How can a small helical protein grip a site that mixes oily side chains, polar loops and charges of both signs? It must cover the nonpolar surface without leaving polar groups stranded. That is the problem posed by this metal-dependent phosphohydrolase from Actinomycetota. All structures and binding outcomes here are computer predictions, not measurements.

Target: MTAPEIEIRRAWHRLIGDRHDAALENLFTLHRQPHRRYHTATHVMWVLRHIDDIAPSCDVLDIGTVRAAALFHDAVYDPLSTTNEHDSAKLADAVLAGVGFSSARRGAVHRLILGTAHRPGSTVADVDEQVLVDADLAILGSAPAEYTAYATAVRAEFAHLRGDDWRRGRSAFLRGVLGTPAIFHTHYMATRREARARANVAAELAALETDQ

The starting 72-residue minibinder, and first lead: MSFSSWYFRHMLLHILQGMRDGDEVLEFLARLAEKNPRMRRVFNKLLEANKKNGHMSKDELIAEVLKIQDES

The two are predicted to dock like this:
């Protein structure tokens, strides 16, 4: 059992208790899938940590649903899928029904997970979604070495794309990110990570365009 | 990363738009289908649609594959 899985197990027990550990073990199994390089238990652990950093300065409506959404948001992950978040939300709903979450809370978790599919220009509905989405995006505003490790891990998840296809697709994504007026939605993250995120993304984009 | 579905959709669109014609689109998707079971299912549905509609253009193939992806 890895250090990220130990921390996630504690978060699961605080949220759900210890009577549903079979579902937790299935989540660990999913996050160990061999195609995952970035989208692992380590990523989930960091999202939970970032939620803990961001949430105290926000008027969070239901922190339990935000944490539940974080636990499940990458549960289904295929790099060549356009429906990962939808499929993850379906899995979360089924599991959380079994652990006793109300229909209202499961609806909130579902919406929160769909928010992690974040499309440029989409409206972030409420503060809980802002917290989760910013926690998920926090890696963009990391130190340059950490950003490079993330970008390398994502490249590895798309190893089946040839270099020219990767450069074209990755450049399009990065241009889309820079084209938005704000990467982060909370004041906490905007003040702490926005400028660095834009610098990191711009540096990667420049490197990709030089390699043409 | 929270962008995973939009990310691939956006990447795929730009990759396919840069291709010469519908044959190149189909060849690229066939290569992905060899490596990935989800893309195999998507590709098979695309081939069925292409046959039914009688030689779809490059732009029609791109729109259809994204539609099939989004519905899966």
């Amino acid at each position: 059992m890895t250090a990220p899985e130990i921390e996630i197990r504690r978060a699961w027990h605080r949220l759900i208790g210890d009577r549903h550990d079979a579902a937790l073990e299935n989540l660990f199994t999913l996050h160990r899938q061999p195609h995952r390089r970035y989208h692992t238990a380590t990523h989930v652990m960091w999202v939970l940590r970032h939620i803990d950093d961001i949430a105290p300065s926000c008027d969070v409506l239901d922190i339990g649903t935000v944490r539940a959404a974080a636990l499940f948001h990458d549960a289904v992950y295929d790099p060549l899928s356009t429906t990962n978040e939808h499929d993850s939300a379906k899995l979360a709903d089924a599991v959380l029904a079994g652990v006793g979450f109300s229909s209202a809370r499961r609806g909130a978790v579902h919406r929160l997970i769909l928010g992690t599919a974040h499309r440029p220009g989409s409206t972030v509905a409420d503060v809980d979604e802002q917290v989760l989405v910013d926690a998920d995006l926090a890696i963009l505003g990391s130190a340059p070495a950490e950003y490079t490790a993330y970008a390398t891990a994502v490249r590895a998840e798309f190893a089946h794309l040839r270099g020219d296809d990767w450069r074209r697709g990755r450049s399009a994504f990065l241009r889309g990110v820079l084209g938005t007026p704000a990467i982060f939605h909370t004041h906490y993250m905007a003040t702490r990570r926005e400028a660095r995120a834009r610098a990191n993304v711009a540096a990667e984009l420049a490197a990709l365009e030089t390699d043409q | 990363m929270s962008f995973s579905s939009w990310y691939f959709r956006h990447m795929l669109l730009h990759i396919l738009q840069g291709m010469r014609d519908g044959d190149e689109v189909l060849e690229f998707l066939a290569r992905l289908a060899e490596k990935n079971p989800r893309m195999r299912r998507v590709f098979n549905k695309l081939l069925e649609a292409n046959k039914k509609n009688g030689h779809m253009s490059k732009d029609e193939l791109i729109a259809e594959v994204l539609k099939i992806q989004d519905e899966s």

Mutations always refer to the binder, and each mutant is built from the current lead and compared with it.

## Mutant 1

What do F3G, near the N-terminus, and G18S, in helix 1, do together? The mutant is predicted to bind better and becomes the current lead. Gly3 gives up the phenyl ring's contacts with target His118, Leu137 and Phe173, while Ser18 reaches target Arg168, which glycine did not. The new contact or a more flexible terminus may outweigh the lost ring.

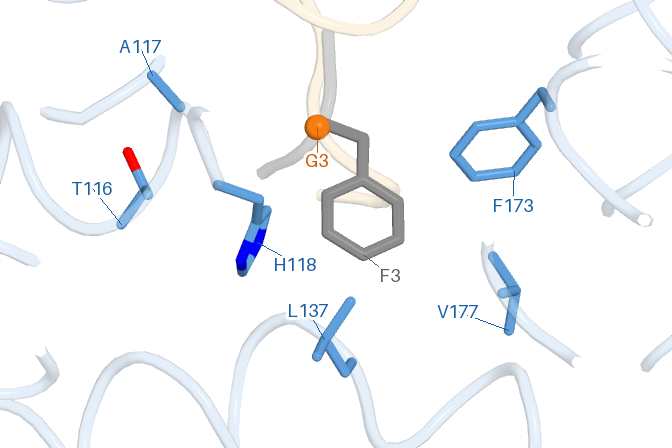
F3G near target His118, Leu137 and Phe173, with the old side chain gray, the new one orange and target residues blue. Each close-up shows one of several predicted models, with close polar atoms joined by dashes; only those that persist from model to model count as bonds in the text.

## Mutant 2

How do R9S and H10Y in helix 1 fare with R31W in helix 2? They underperform badly in silico and are dropped. Ser9 scarcely reaches target Thr82, where arginine rested. Tyr10 still meets target Ala172 and Phe173 but loses histidine's hydrogen bond to the Ala172 backbone. Trp31 trades a potentially repulsive neighbor, target Arg162, for His160. Any of the three could be responsible.

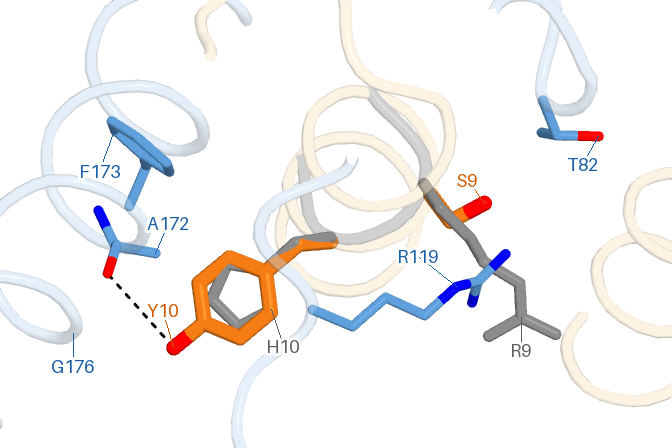
H10Y and R9S near target Thr82, Ala172 and Phe173.

## Mutant 3

What follows from S2G at the N-terminus, W6Y in helix 1 and Q69M in helix 4? Predicted binding is about the same, so the lead stays. Gly2 loses serine's hydrogen bond to target Tyr150. Tyr6 keeps target Arg119 and Pro120 but not His118 or Phe173, and Met69 cannot replace glutamine's hydrogen bond to the target Leu80 backbone. A new salt bridge between binder Arg38 and target Asp78 may compensate.

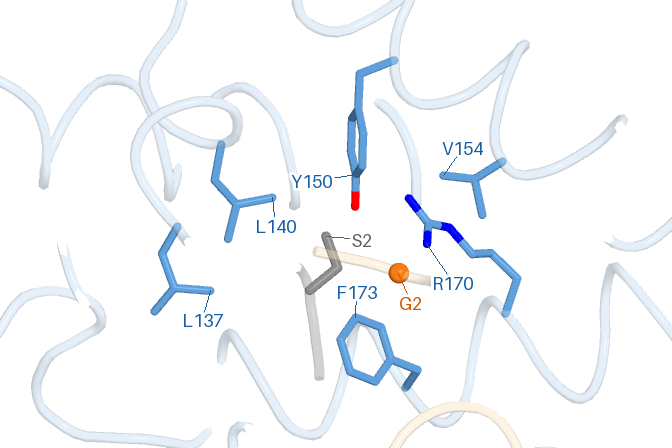
S2G near target Tyr150, Val154 and Arg170.

## Mutant 4

What if R31W is paired with M11T in helix 1? This mutant is predicted to bind far worse and is set aside. Met11 spans target Trp166 and Gly169, whereas the short, branched threonine reaches only Gly169. Trp31 again leaves target Arg162 for His160. Lost nonpolar coverage is a plausible cause, but both mutants carrying Trp31 fall sharply, so it is also suspect.

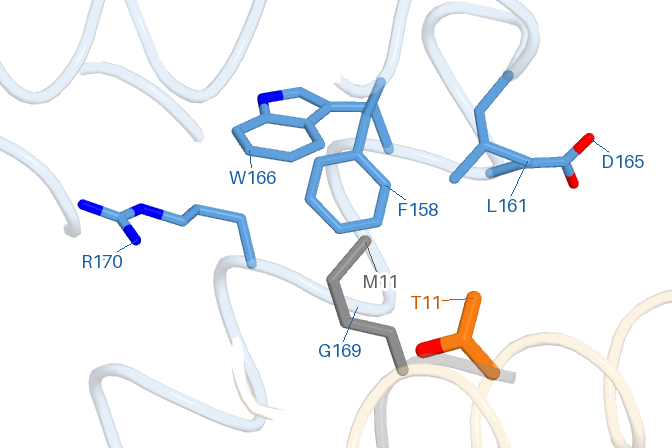
M11T near target Trp166 and Gly169.

## Mutant 5

How does the lead respond to R31E and K35H in helix 2, plus D70M in helix 4? The mutant underperforms in silico and is not kept. Glu31 could in principle pair with target Arg162 but only grazes it, and His35 largely loses lysine's contact with target His160. Met70 forfeits aspartate's hydrogen bonds to target Thr82, suggesting that an oily side chain suits this polar loop poorly.

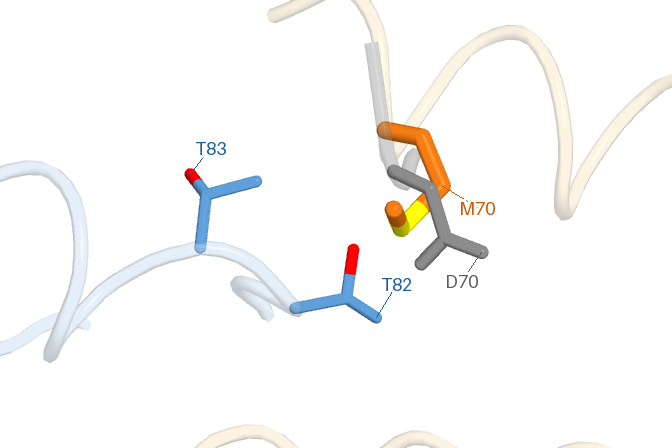
D70M near target Thr82 and Thr83.

## Mutant 6

What comes of M11Q with the terminal mutations S2A and S72N? The design is predicted to bind worse, and the lead is unchanged. Ala2 loses the hydrogen bond to target Tyr150, though its backbone finds one with His39. Residue 72 remains peripheral. Gln11, like threonine, keeps target Gly169 but loses Trp166. Since glutamine is about as long as methionine, nonpolar character may matter here as well as reach.

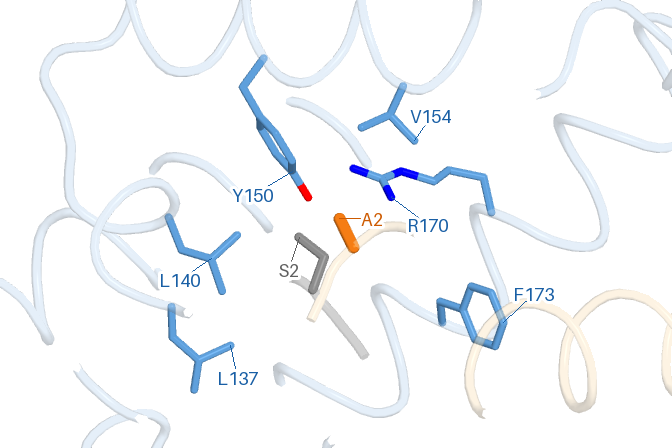
S2A near target Leu140, Tyr150 and Val154.

## Mutant 7

What happens with W6Y and Y7M in helix 1, plus N36H in the loop after helix 2? The mutant outperforms the lead by a wide margin in silico and replaces it. Tyr6 lies against target Arg119, Pro120 and Phe173, giving up His118. Met7 keeps target Phe158 and Phe173 but loses Val154 and Arg170, including tyrosine's hydrogen bond. His36 preserves asparagine's hydrogen bond to target Asp78 and contact with Leu80, and adds His160.

Flexible methionine may let the helix settle better, as binder Met11 now reaches target Arg170. W6Y appeared earlier without a net gain, which points toward the other mutations but isolates neither.

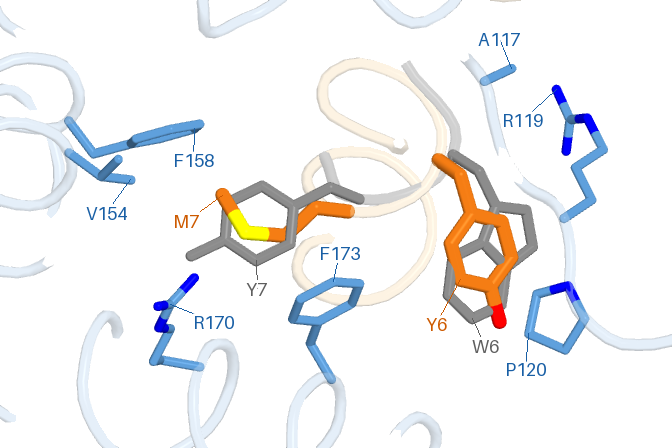
Y7M and W6Y near target Arg119, Pro120, Phe158 and Phe173.

## Mutant 8

Where do the helix 1 mutations F8V and R9Y lead? The pair is predicted to bind much worse and is discarded. Val8 retains target Leu80, Ser81 and Phe158 and trades Thr82 for Pro79. Tyr9 also slips from Thr82. Valine probably fills the space less fully than phenylalanine, and its branching is less favorable in a helix.

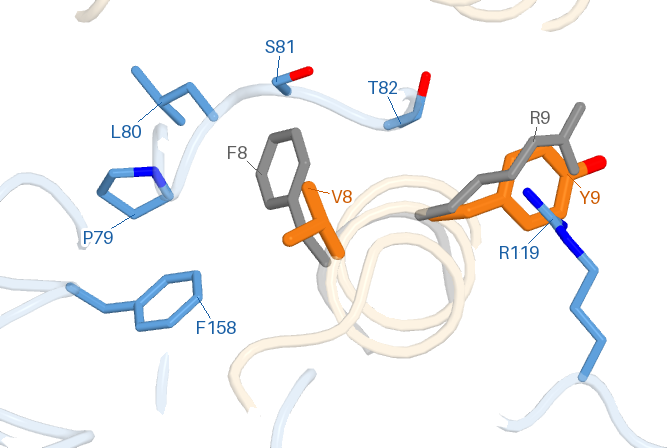
F8V and R9Y near target Leu80, Thr82 and Phe158.

## Mutant 9

What is the effect of G3P near the N-terminus and L32P in helix 2? The mutant underperforms severely in silico, so the lead stands. Pro3 gains contacts that glycine lacked, with target Tyr38, His39 and Val154. Pro32 loses leucine's contact with target His160, which binder His36 also leaves. Proline has no backbone NH to donate, so it may distort helix 2.

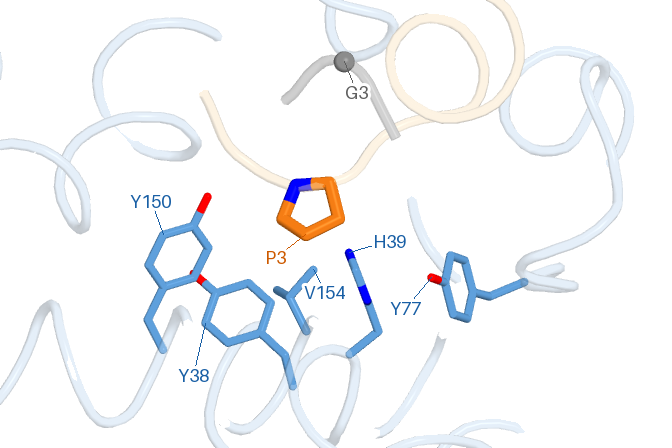
G3P near target Tyr38, His39 and Val154, with the old binder laid onto the new pose.

## Mutant 10

Does S2G with L16M in helix 1 make a difference? Predicted binding hardly changes, and neither is adopted. Ser2 has no stable target contact in this lead, and Gly2 adds a backbone hydrogen bond to target His39. Residue 16 stays off the interface as either leucine or methionine. Both positions appear tolerant of these swaps.

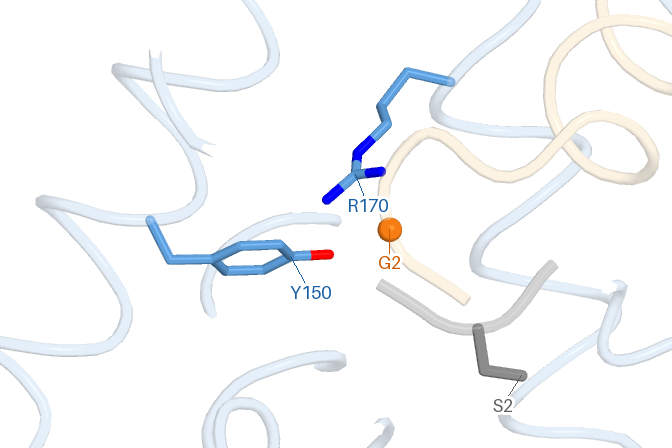
S2G near target Tyr150 and Arg170, with the old binder laid onto the new pose.

## Mutant 11

How do R9Q, I15H and S18E, all in helix 1, compare with the lead? They are predicted to bind far worse and go no further. Gln9 keeps target Thr82 and adds a hydrogen bond to Arg119. His15 bonds to the target Asp165 backbone but leaves Gly169, which isoleucine covered. Glu18 loses serine's hydrogen bond to target Arg168 and forms no salt bridge. The new polar contacts may not repay these losses.

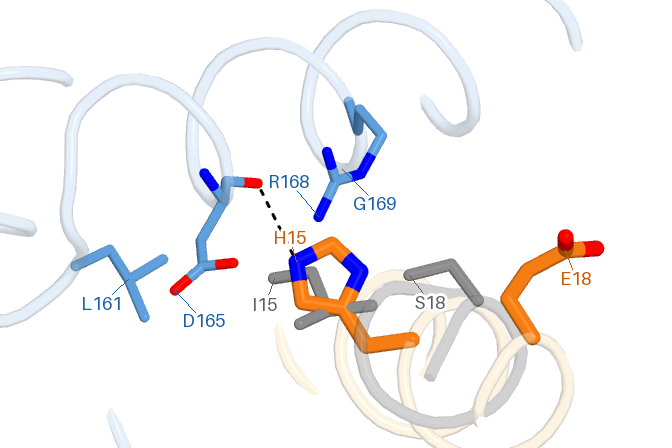
I15H and S18E near target Asp165, Arg168 and Gly169.

## Mutant 12

What about H10T and H14A in helix 1, with V42A in helix 3? The mutant performs about equally in silico and is not carried forward. Thr10 still touches target Ala172 and Phe173 without histidine's backbone hydrogen bond, Ala14 mostly withdraws from Ala172, and residue 42 contacts the target in neither form. These histidines seem to contribute little.

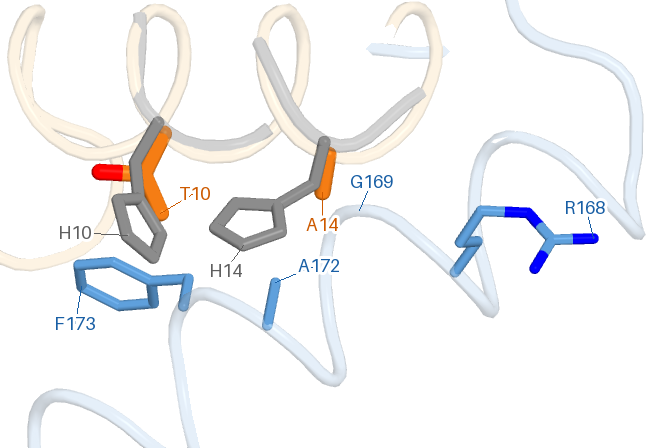
H10T and H14A near target Ala172 and Phe173.

## Mutant 13

And if H10T comes with E34S in helix 2? Again predicted binding is essentially unchanged, and the lead is retained. Neither Glu34 nor Ser34 engages the target, while Thr10 behaves as before. This strengthens the inference that the hydrogen bond to target Ala172 is dispensable.

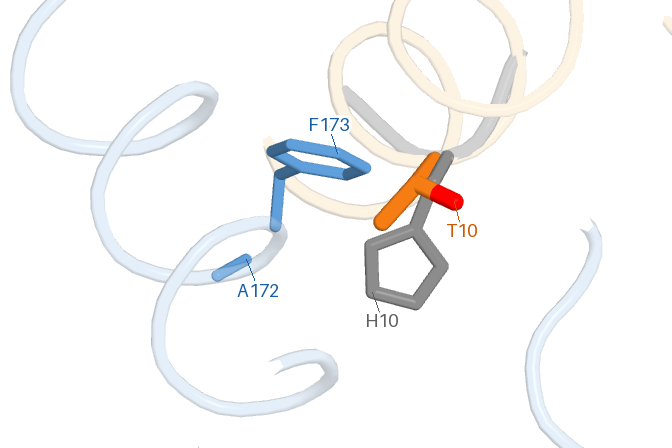
H10T near target Ala172 and Phe173.

## Mutant 14

What results from Y6L, R38Y and D70F, in helices 1, 3 and 4? The combination underperforms heavily in silico and is dropped. Leu6 exchanges target Pro120 and Phe173 for His118. Binder Tyr38 keeps arginine's contact with target Ser81 and adds a hydrogen bond to Thr82, but Phe70 abandons aspartate's bonds to that threonine. Losing the ring at 6 and the carboxylate at 70 could both be costly.

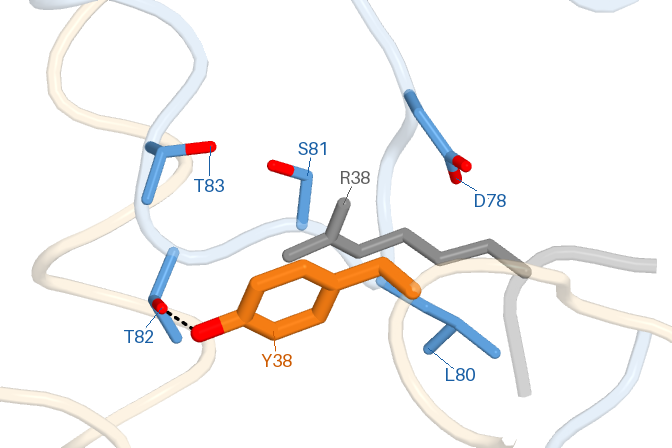
R38Y near target Ser81 and Thr82.

## Mutant 15

How do M7A, R38K and D70T fare in the same three helices? The mutant is predicted to bind much worse and is not kept. Ala7 touches target Phe173 but cannot reach Phe158 as methionine does. Lys38 hydrogen-bonds to target Ser81, where arginine made contact. Thr70, although polar, fails to reproduce aspartate's bonds to target Thr82. A gap at 7 and a loosened loop contact are plausible causes.

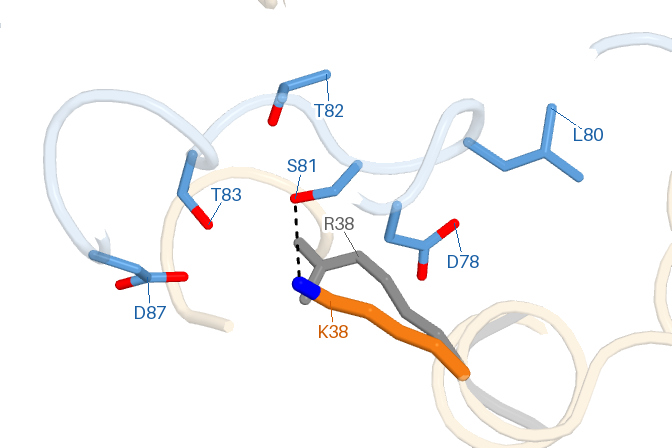
R38K near target Asp78, Ser81 and Thr83.

## What the target wants

The best design is mutant 7, which carries F3G, W6Y, Y7M, G18S and N36H. It is predicted to bind far better than the start, with a confidently modelled interface.

Final sequence: MSGSSYMFRHMLLHILQSMRDGDEVLEFLARLAEKHPRMRRVFNKLLEANKKNGHMSKDELIAEVLKIQDES

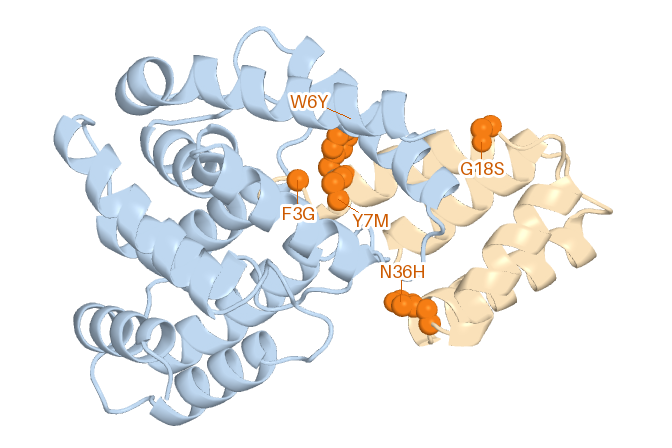
The final complex, with the target pale blue, the binder pale orange and side chains that differ from the start as orange spheres.

Because the mutations came in groups, each positional preference is an inference. The predictions favor a nonpolar face on helix 1: Met7 and Phe8 against target Phe158, Met11 against Trp166, and Ile15 over Gly169. They also favor an aromatic residue at 6 beside target Pro120 and a small serine at 18 beside Arg168.

Along the target loop from Asp78 to Glu85, the favored binder partners are mostly polar: Ser5, Arg9, His36, Arg38, Gln69 and Asp70. Every mutant replacing Arg9, Arg31 or Asp70 fares worse in silico, even though Arg31 sits near a like charge. Binder positions 2, 10, 14, 16, 34 and 42 offer some freedom. The predictions argue against proline in helix 2, against shrinking the nonpolar face or making it polar, and against trading its coverage for extra hydrogen bonds.